Tuning an antibody Fv against a Ruminococcus DUF370 protein

The target was a DUF370 domain-containing protein from an unclassified Ruminococcus: MYLHIGSDHIVMTKDIVGIFNIERTSVSEDTKNYLRSAAARGHEVSCTDDIPRSFIVTFDKINLDEKVHISRISPSTIEKRINNR

The starting binder was this Fv: VH: QVQLQESGPGLVKPSETLSLTCTVSGGSLSGNQWSWIRQPPGKGLEWIGYIFPNGNTNYNPSLKSRVTISVDTAKNQFSLNLNSVTAADTAVYYCARGLLLQLPDGGYYNPMDVWGQGTPVTVSS VL: DIVMTQSPLSLPVTPGEPASMSCRSSQSLEDYSDLLYIDWYLQKPGQSPQLLIYLVSNRFSGVSDRFSGSGSGTNFTLKISRVEAEDVGVYYCMQIFLSRYTFGPGTKVDIK

The two are predicted to dock like this:
């Protein structure tokens, strides 16, 4: 099952590890370092041109590929989209 | 010592596809970001896009509909395709390495530390 | 869309004297990482660009300590403490936001 996360980006719901708030004041230093490392190592996918509201961590078990998706859509909206199935 | 060299045709007809290749020597593509940048005659620099060896790309929004960047790890090369060119695409085209740096305070960054010499491309009938 | 401006566009200099140039972004772009992705490049006549300063104020390896960068918010400055003839060229600032790279128009430094 596919989930739309903005700007024509989709993820498979089975690959989702977590959905997180990305507001600057609510993110720990460890989370900031994780996001910096993901971006610099080519694991970040930008799904928005606007100010981001969430990041979604996915892991593709077939290719052993971790990705961090930066989305303008709030975590609560993403969770509703998953649960409305 | 890492060196980058652009190659490709210097003259391209309008509406055709511009195809360039950057060959990396003295180092591997692995672990770094790889960019294309262009400079129209008498004008400033314009970033076109980047690729990581895992295939992850990002493009300048103004060019995104026409640009494809790809990597060939076996040949230690990455390439640019720009579709449907016009005279406005006449420029010197550079490739560059985004070196992975880990900063002392836990930051990470990819400054463009090595550039190719640039290859001029003219779009003309 | 982010617009980068640089001033002055043309900066005539006298060897041995200090020089200063500025770079402005249309909006403040401290992202969720708390990093200001502002880099400075020099393109000498007939050459490819070369990295001078990264992340506002960090000199790249091999860059003379005559160069210094500073700034915050939307305003950034590159200074040369004593200009040398080898400093002639066009200085570009560049900003990264959400994996998009935007160059300023450049400041052309020439000897008077």
């Amino acid at each position: 099952m596919y989930l739309h996360i903005g700007s024509d980006h989709i993820v498979m719901t089975k690959d989702i590890v977590g959905i997180f708030n990305i507001e600057r004041t609510s993110v720990s230093e460890d989370t900031k370092n994780y996001l910096r490392s993901a971006a610099a190592r080519g694991h970040e996918v930008s799904c928005t041109d606007d100010i981001p509201r969430s990041f979604i961590v996915t892991f593709d078990k077939i290719n052993l590929d971790e990705k961090v998706h930066i989305s303008r859509i709030s975590p609560s909206t993403i969770e509703k989209r998953i649960n409305n199935r | 010592q890492v060196q980058l060299q652009e190659s490709g045709p210097g003259l391209v007809k309008p509406s055709e596809t511009l195809s360039l290749t950057c060959t990396v020597s003295g180092g591997s593509l692995s672990g770094n970001q790889w960019s294309w940048i262009r400079q129209p005659p008498g004008k400033g620099l314009e970033w076109i896009g980047y690729i990581f060896p895992n295939g992850n790309t990002n493009y300048n929004p103004s060019l995104k509909s026409r640009v494809t960047i790809s990597v060939d790890t076996a040949k230690n090369q990455f390439s640019l395709n720009l579709n449907s060119v016009t005279a406005a695409d006449t420029a010197v085209y550079y490739c560059a390495r985004g070196l992975l740096l880990q900063l002392p305070d836990g930051g990470y960054y990819n400054p463009m530390d090595v550039w190719g010499q640039g290859t001029p491309v003219t779009v003309s009938s | 869309d982010i617009v980068m401006t640089q001033s002055p566009l043309s900066l005539p200099v006298t060897p041995g004297e200090p020089a200063s140039m500025s770079c402005r972004s249309s909006q403040s772009l401290e992202d969720y990482s708390d990093l200001l992705y502002i880099d400075w490049y020099l393109q000498k006549p007939g050459q490819s660009p070369q990295l001078l300063i990264y992340l506002v104020s960090n000199r790249f390896s091999g860059v003379s300590d005559r160069f210094s960068g500073s700034g915050s918010g939307t305003n950034f400055t590159l200074k040369i403490s004593r200009v040398e003839a080898e400093d002639v060229g066009v200085y570009y600032c560049m900003q990264i936001f959400l994996s998009r790279y935007t160059f300023g128009p450049g400041t052309k430094v020439d000897i008077k």

The site centred on a helical stretch of the target from Lys32 to Arg41, followed by Gly42 and Glu44. Heavy CDR-H2 and CDR-H3 gathered around Ala40 to Gly42, while the light chain reached Ile22, Arg24, Lys32, Arg36, Asp49 and Pro52. Binder residues are labelled heavy or light and numbered sequentially along each chain; unlabelled residues are the target's.

Every structure and outcome here was computed, and none was measured in a lab. Each mutant was built on the incumbent, the best design so far.

1. Heavy N56H + L100K + G107N + Y108K seemed, in the model, highly unfavorable to binding. The mutant could not be placed reliably, so its contacts are unknown. Heavy Leu100 and Tyr108 had both rested against Arg41, and two lysines there may have been repelled by its positive charge.

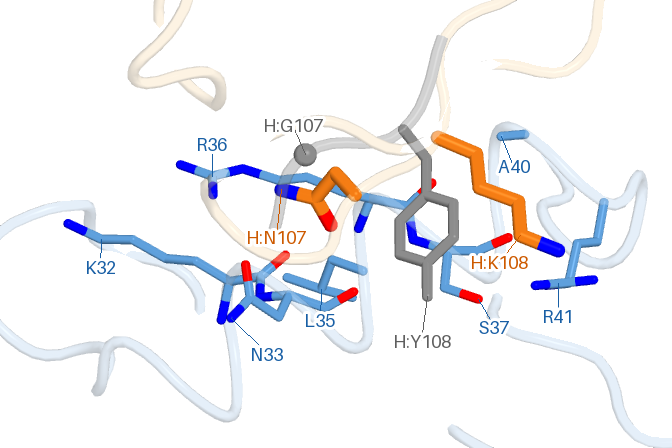
Heavy Y108K + G107N, overlaid on the earlier pose near Arg36, Ser37 and Arg41, with old side chains gray, new ones orange and target residues blue. Throughout, dashed lines are the polar contacts of just the one model drawn; the description keeps to bonds found in a majority of the models.

2. Heavy G106R + Y108N + light Y32W lowered predicted binding. Heavy Asn108 hydrogen-bonded to Ser37 but gave up the tyrosine's contact with Ala40 and Arg41. The pose shifted, and light Trp32 lay against Ile22, Glu23, Arg24 and Ile51 without the old hydrogen bond to Glu44. Heavy Arg106 only grazed the helix.

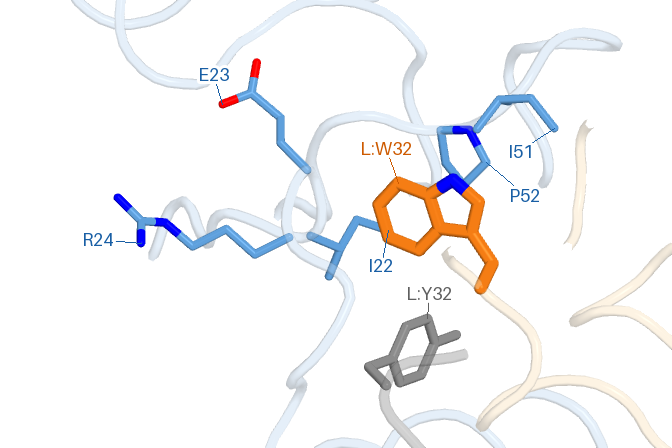
Light Y32W beside Ile22, Arg24 and Ile51, with the old binder overlaid on the new pose.

3. Predicted binding by light Y32F + S33V + D34H surpassed the incumbent's, and all three swaps were kept. Light Phe32 settled against Ile51 and light His34 against Val27, while the Glu44 hydrogen bond and Lys32 salt bridge disappeared. Light Val33 made no lasting contact. In the shifted pose, heavy Lys64 paired with Asp49 and heavy Tyr108 gained a backbone hydrogen bond with Arg36, so the benefit may have come from reseating the whole Fv.

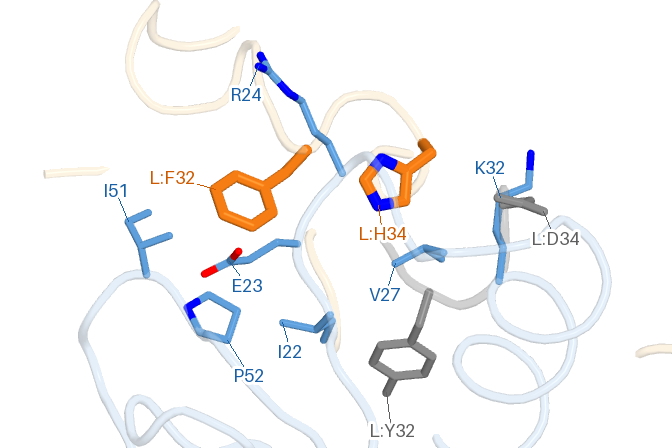
Light Y32F + D34H near Val27, Lys32 and Ile51, with the old binder overlaid on the new pose.

4. With heavy N56T + Y108D + N110Y + light Y37D, modelled binding came out far weaker. No trustworthy pose emerged. The swaps replaced both asparagines that had hydrogen-bonded to the backbone of Ala40, Gly42 and Glu44, plus two tyrosines lining the helix, so no single one could be blamed.

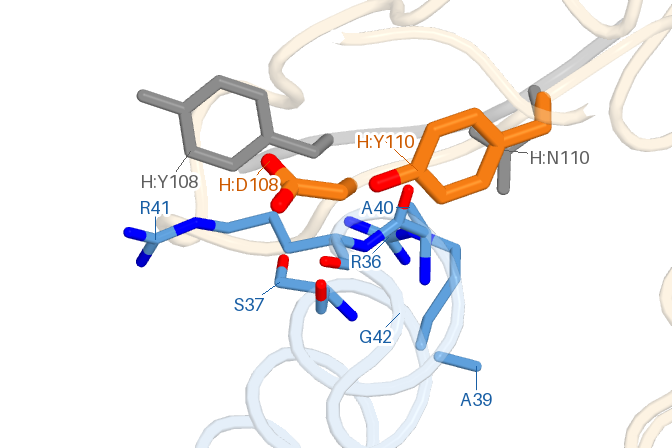
Heavy Y108D + N110Y, overlaid on the earlier pose near Ser37, Ala40 and Arg41.

5. Heavy F52Y + light D31N + F32W + H34L appeared unfavorable to predicted binding. The hydroxyl of heavy Tyr52 reached the backbone of Ala39 and Ala40, but heavy Asn110 lost its own bond to Ala40, suggesting the two competed. Light Trp32 stayed against Ile51 and light Asn31 touched Thr25, while light Leu34 only brushed Val27.

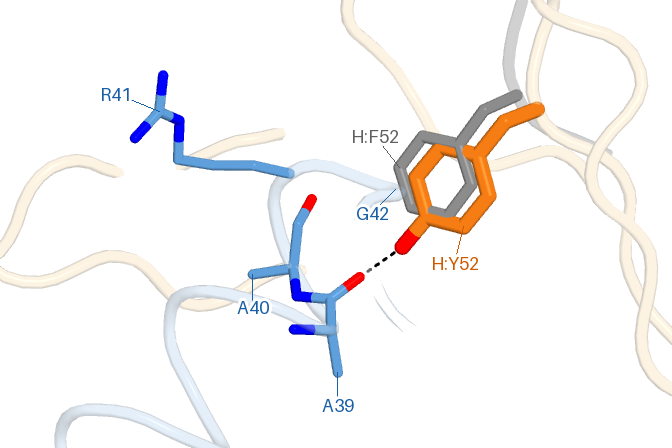
Heavy F52Y beside Ala39, Ala40, Arg41 and Gly42.

6. On trying heavy F52L + L103Q + D105I, the model showed a steep drop in binding. The ring of heavy Phe52 had covered Ala40, Arg41 and Gly42, whereas the smaller leucine reached only Gly42. Heavy Gln103 gained a hydrogen bond to Asn33, but heavy Asn56 lost its bond to Glu44 and heavy Tyr108 its bond to Arg36. Heavy Ile105 hardly engaged.

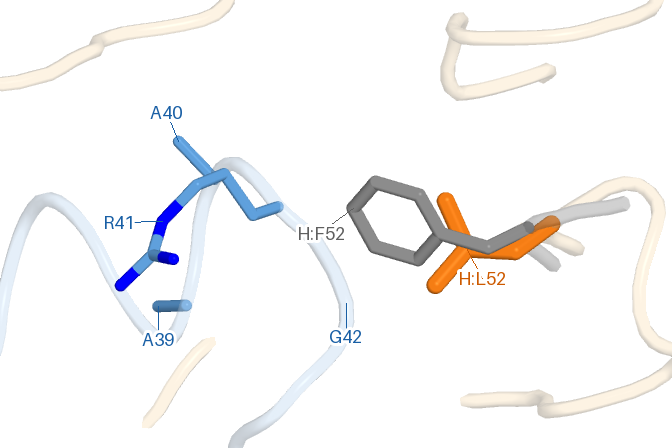
Heavy F52L beside Ala40, Arg41 and Gly42.

7. Computed binding by light D31N + L36D + S99A trailed the incumbent's badly. Light positions 31 and 36 had no lasting contact before or after. Light Ser99 had held Glu44 through backbone and side-chain hydrogen bonds, and alanine, lacking a hydroxyl, kept neither. Heavy Tyr108 also lost its backbone bonds to the helix. Losing the serine plausibly mattered, though the other swaps could have disturbed CDR-L1.

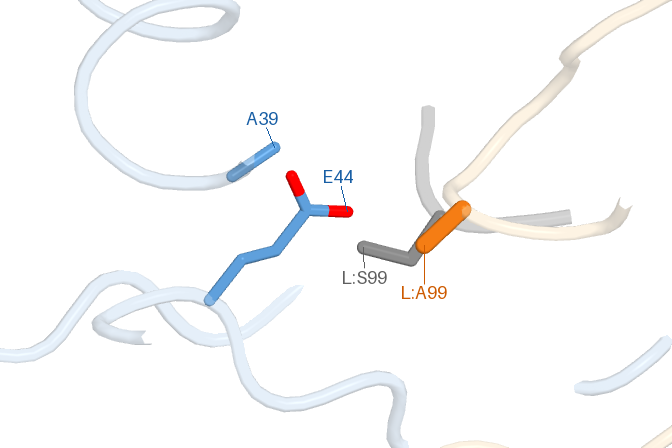
Light S99A near Ala39 and Glu44.

8. With heavy N56G + Y108F + light S99N, binding was predicted to be weaker. Heavy Phe108 reproduced the tyrosine's contacts, which pointed toward the other swaps. Heavy Gly56 had no amide side chain to offer the backbone of Gly42 and Glu44, and heavy Asn54 let go of Gly42 too. Light Asn99 touched Glu44 without hydrogen-bonding to it.

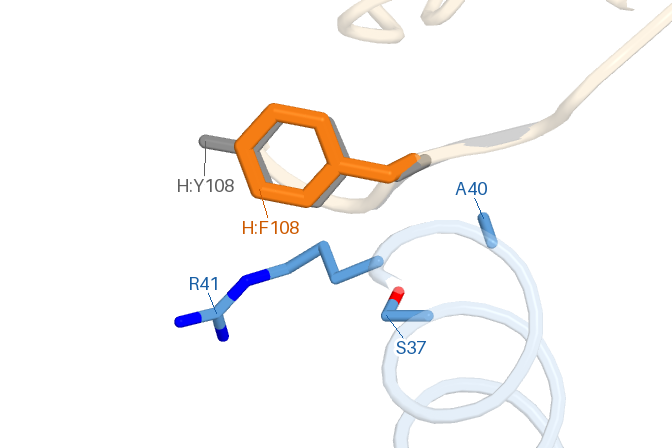
Heavy Y108F beside Ser37, Ala40 and Arg41.

9. The model judged heavy F52Y + G107Q + Y109S + light Y37F strongly unfavorable to binding. Heavy Tyr109 had lain against Arg36, and serine was probably too short to replace it, whereas light Phe37 kept its ring on that arginine. Heavy Tyr52 again bonded to the Ala39 backbone, heavy Gln107 only skimmed Asn33, and heavy Tyr108 lost its backbone bond to Ser37.

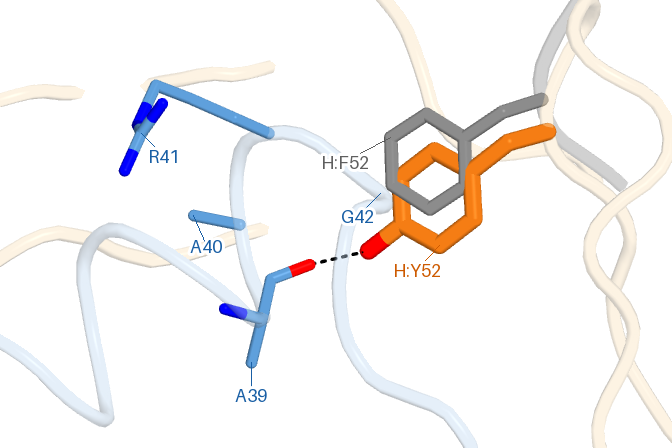
Heavy F52Y next to Ala39, Ala40, Arg41 and Gly42.

10. Heavy L100S + Y108F brought predicted binding down. Heavy Leu100 had covered Ala40 and Arg41, and the small, polar serine held neither. Heavy Phe108 kept its backbone bonds and its contact with Arg41, though it no longer leaned on Ser37. The missing leucine looked the likelier cause.

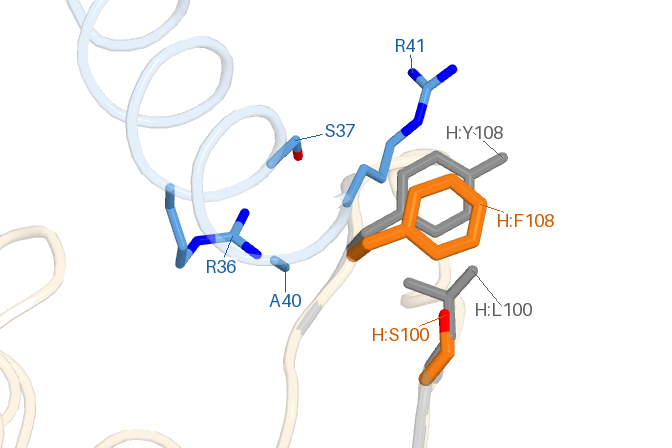
Heavy Y108F + L100S near Arg36, Ser37, Ala40 and Arg41.

11. Modelled binding by heavy Y108Q + light F32M resembled that of the incumbent, which stayed in place. Heavy Gln108 preserved the tyrosine's contacts and added a hydrogen bond to Arg41, while light Met32 touched Ile22 instead of Ile51. Neither position seemed to require an aromatic ring, although opposing effects could have cancelled.

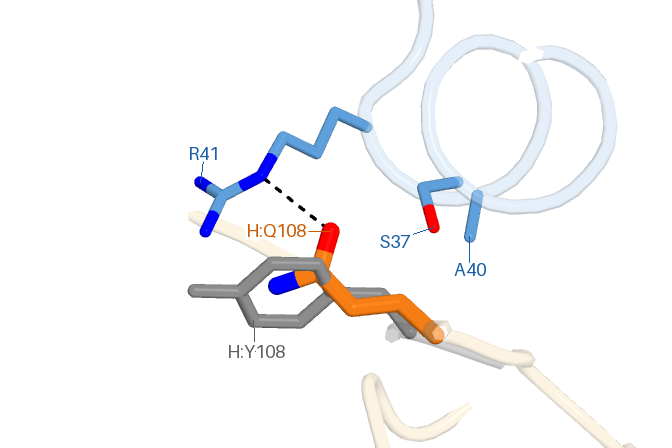
Heavy Y108Q beside Ser37, Ala40 and Arg41.

12. With heavy G31N + L103I + P111V + light F32M, computed binding came out stronger, and this mutant became the incumbent. Flexible light Met32 spread across Ile22, Glu23 and Pro52, and light Leu29 took over Ile51. The heavy swaps had little or no target contact. Since the methionine had brought no net gain in the previous mutant, they may have helped indirectly, perhaps by shaping the loops.

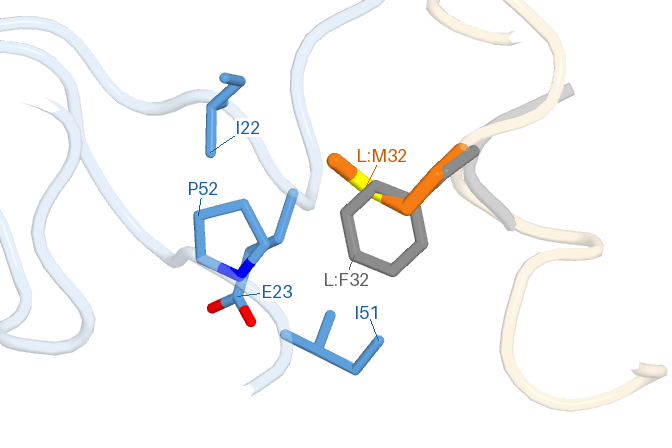
Light F32M among Ile22, Glu23, Ile51 and Pro52.

13. Heavy N54S + I103W + Y108H + light H34W looked very unfavorable to predicted binding. Light Trp34 widened its reach to Ile22, Leu35 and Arg36, but other contacts gave way. Heavy His108 lacked the backbone bonds to the helix, heavy Ser54 released Gly42, and heavy Trp103 found no partner. A salt bridge that the incumbent made between heavy Asp105 and Arg36 also broke.

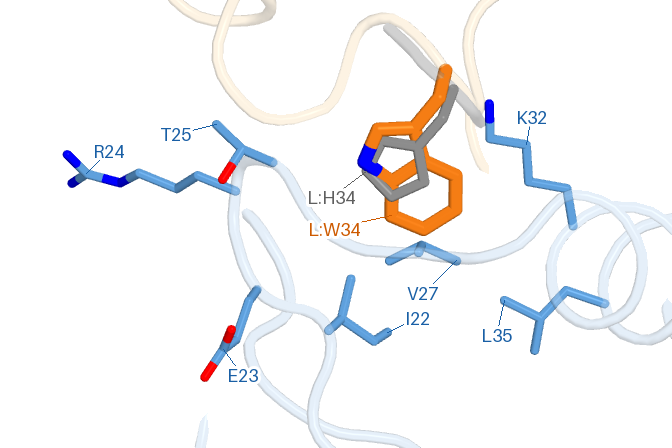
Light H34W among Ile22, Val27, Lys32 and Leu35.

14. When heavy F52Y + D105N + light Y37S was tried, modelled binding fell sharply. Arg36 lost two partners at once: neutral heavy Asn105 could not form the salt bridge, and light Ser37 fell short of where the tyrosine had reached. Light Leu55 picked up contact with the arginine, apparently too little to compensate, and heavy Tyr52 once more bonded to the helix backbone.

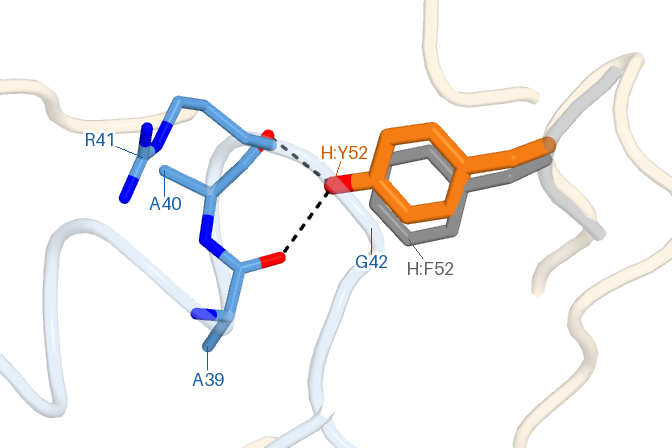
Heavy F52Y against Ala39, Ala40, Arg41 and Gly42.

15. Predicted binding by heavy D105W + light L98N lagged far behind the incumbent's. Heavy Trp105 exchanged the Arg36 salt bridge for a backbone bond with Asn33, and light Asn98 exchanged hydrophobic contact with Ile70 for a hydrogen bond to the Thr48 backbone. The pose shifted, parting heavy Lys64 from Asp49 and heavy Leu100 from Arg41.

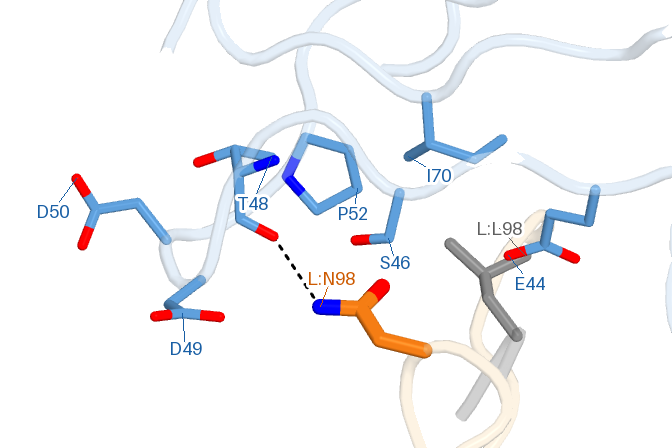
Light L98N near Thr48, Pro52 and Ile70.

16. With heavy N54H + Y108D, binding was predicted to be stronger, and both swaps were kept. Heavy Asp108 retained the backbone bonds to Arg36 and Ser37 and added a salt bridge to Arg41, while heavy Asp105 and Gly107 gained backbone bonds to the helix. Heavy His54 lost Gly42, and heavy Lys64 lost Asp49. Charge pairing was the likeliest benefit, suggesting that mutant 4, which shared heavy Y108D, suffered from its other swaps.

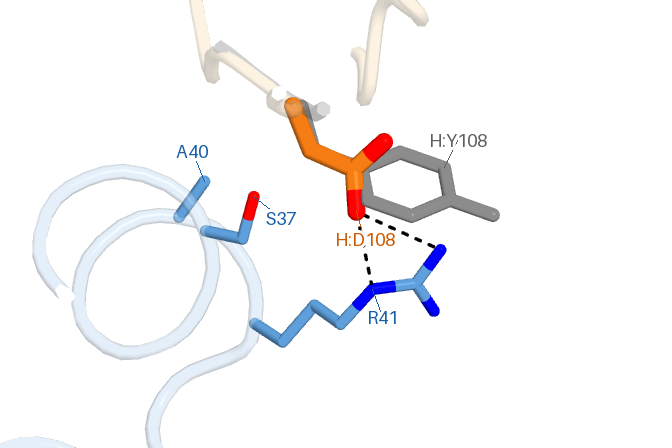
Heavy Y108D beside Ser37, Ala40 and Arg41.

Mutant 16 was the best overall, with a confidently modelled interface and far better predicted binding than the start. It carried heavy G31N + N54H + L103I + Y108D + P111V and light Y32M + S33V + D34H: VH: QVQLQESGPGLVKPSETLSLTCTVSGGSLSNNQWSWIRQPPGKGLEWIGYIFPHGNTNYNPSLKSRVTISVDTAKNQFSLNLNSVTAADTAVYYCARGLLLQIPDGGDYNVMDVWGQGTPVTVSS VL: DIVMTQSPLSLPVTPGEPASMSCRSSQSLEDMVHLLYIDWYLQKPGQSPQLLIYLVSNRFSGVSDRFSGSGSGTNFTLKISRVEAEDVGVYYCMQIFLSRYTFGPGTKVDIK

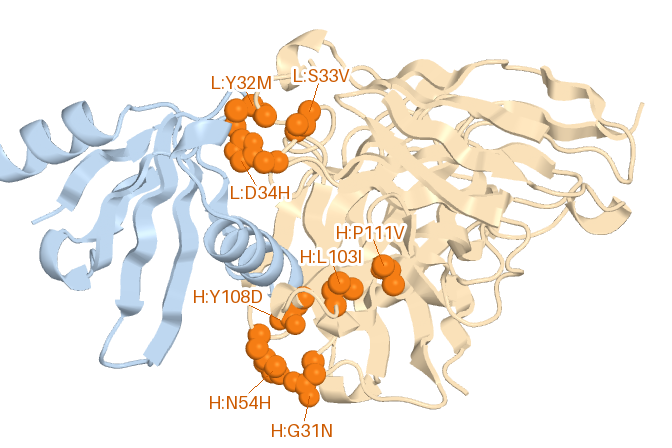
The final complex, with the target pale blue, the binder pale orange and side chains that differ from the start as orange spheres.

So what did this target want? Swaps always came in groups, so single-position lessons remain inferences. Above all, the predictions favored surrounding the helix's two arginines with acids and bulky side chains. Arg36 took heavy Asp105, flanked by the rings of heavy Tyr109 and light Tyr37. Arg41 took heavy Asp108, with heavy Leu100 and Phe52 alongside.

The predictions also favored small hydrogen-bonding side chains just past that point: heavy Asn110 for the Ala40 backbone, heavy Asn56 for Gly42 and Glu44, and light Ser99 for Glu44. The patch around Ile22, Ile51, Pro52 and Ile70 suited nonpolar light Met32, Leu35 and Leu98, with light His34 near Val27 and light Arg100 pairing with Asp49.

They argued against lysines near Arg41, removing the charge at heavy 105, shrinking the side chains around either arginine, and tryptophans in CDR-L1 or CDR-H3. Every mutant with tyrosine at heavy 52 lost ground despite its new hydrogen bonding, a reminder to check what an added contact costs elsewhere.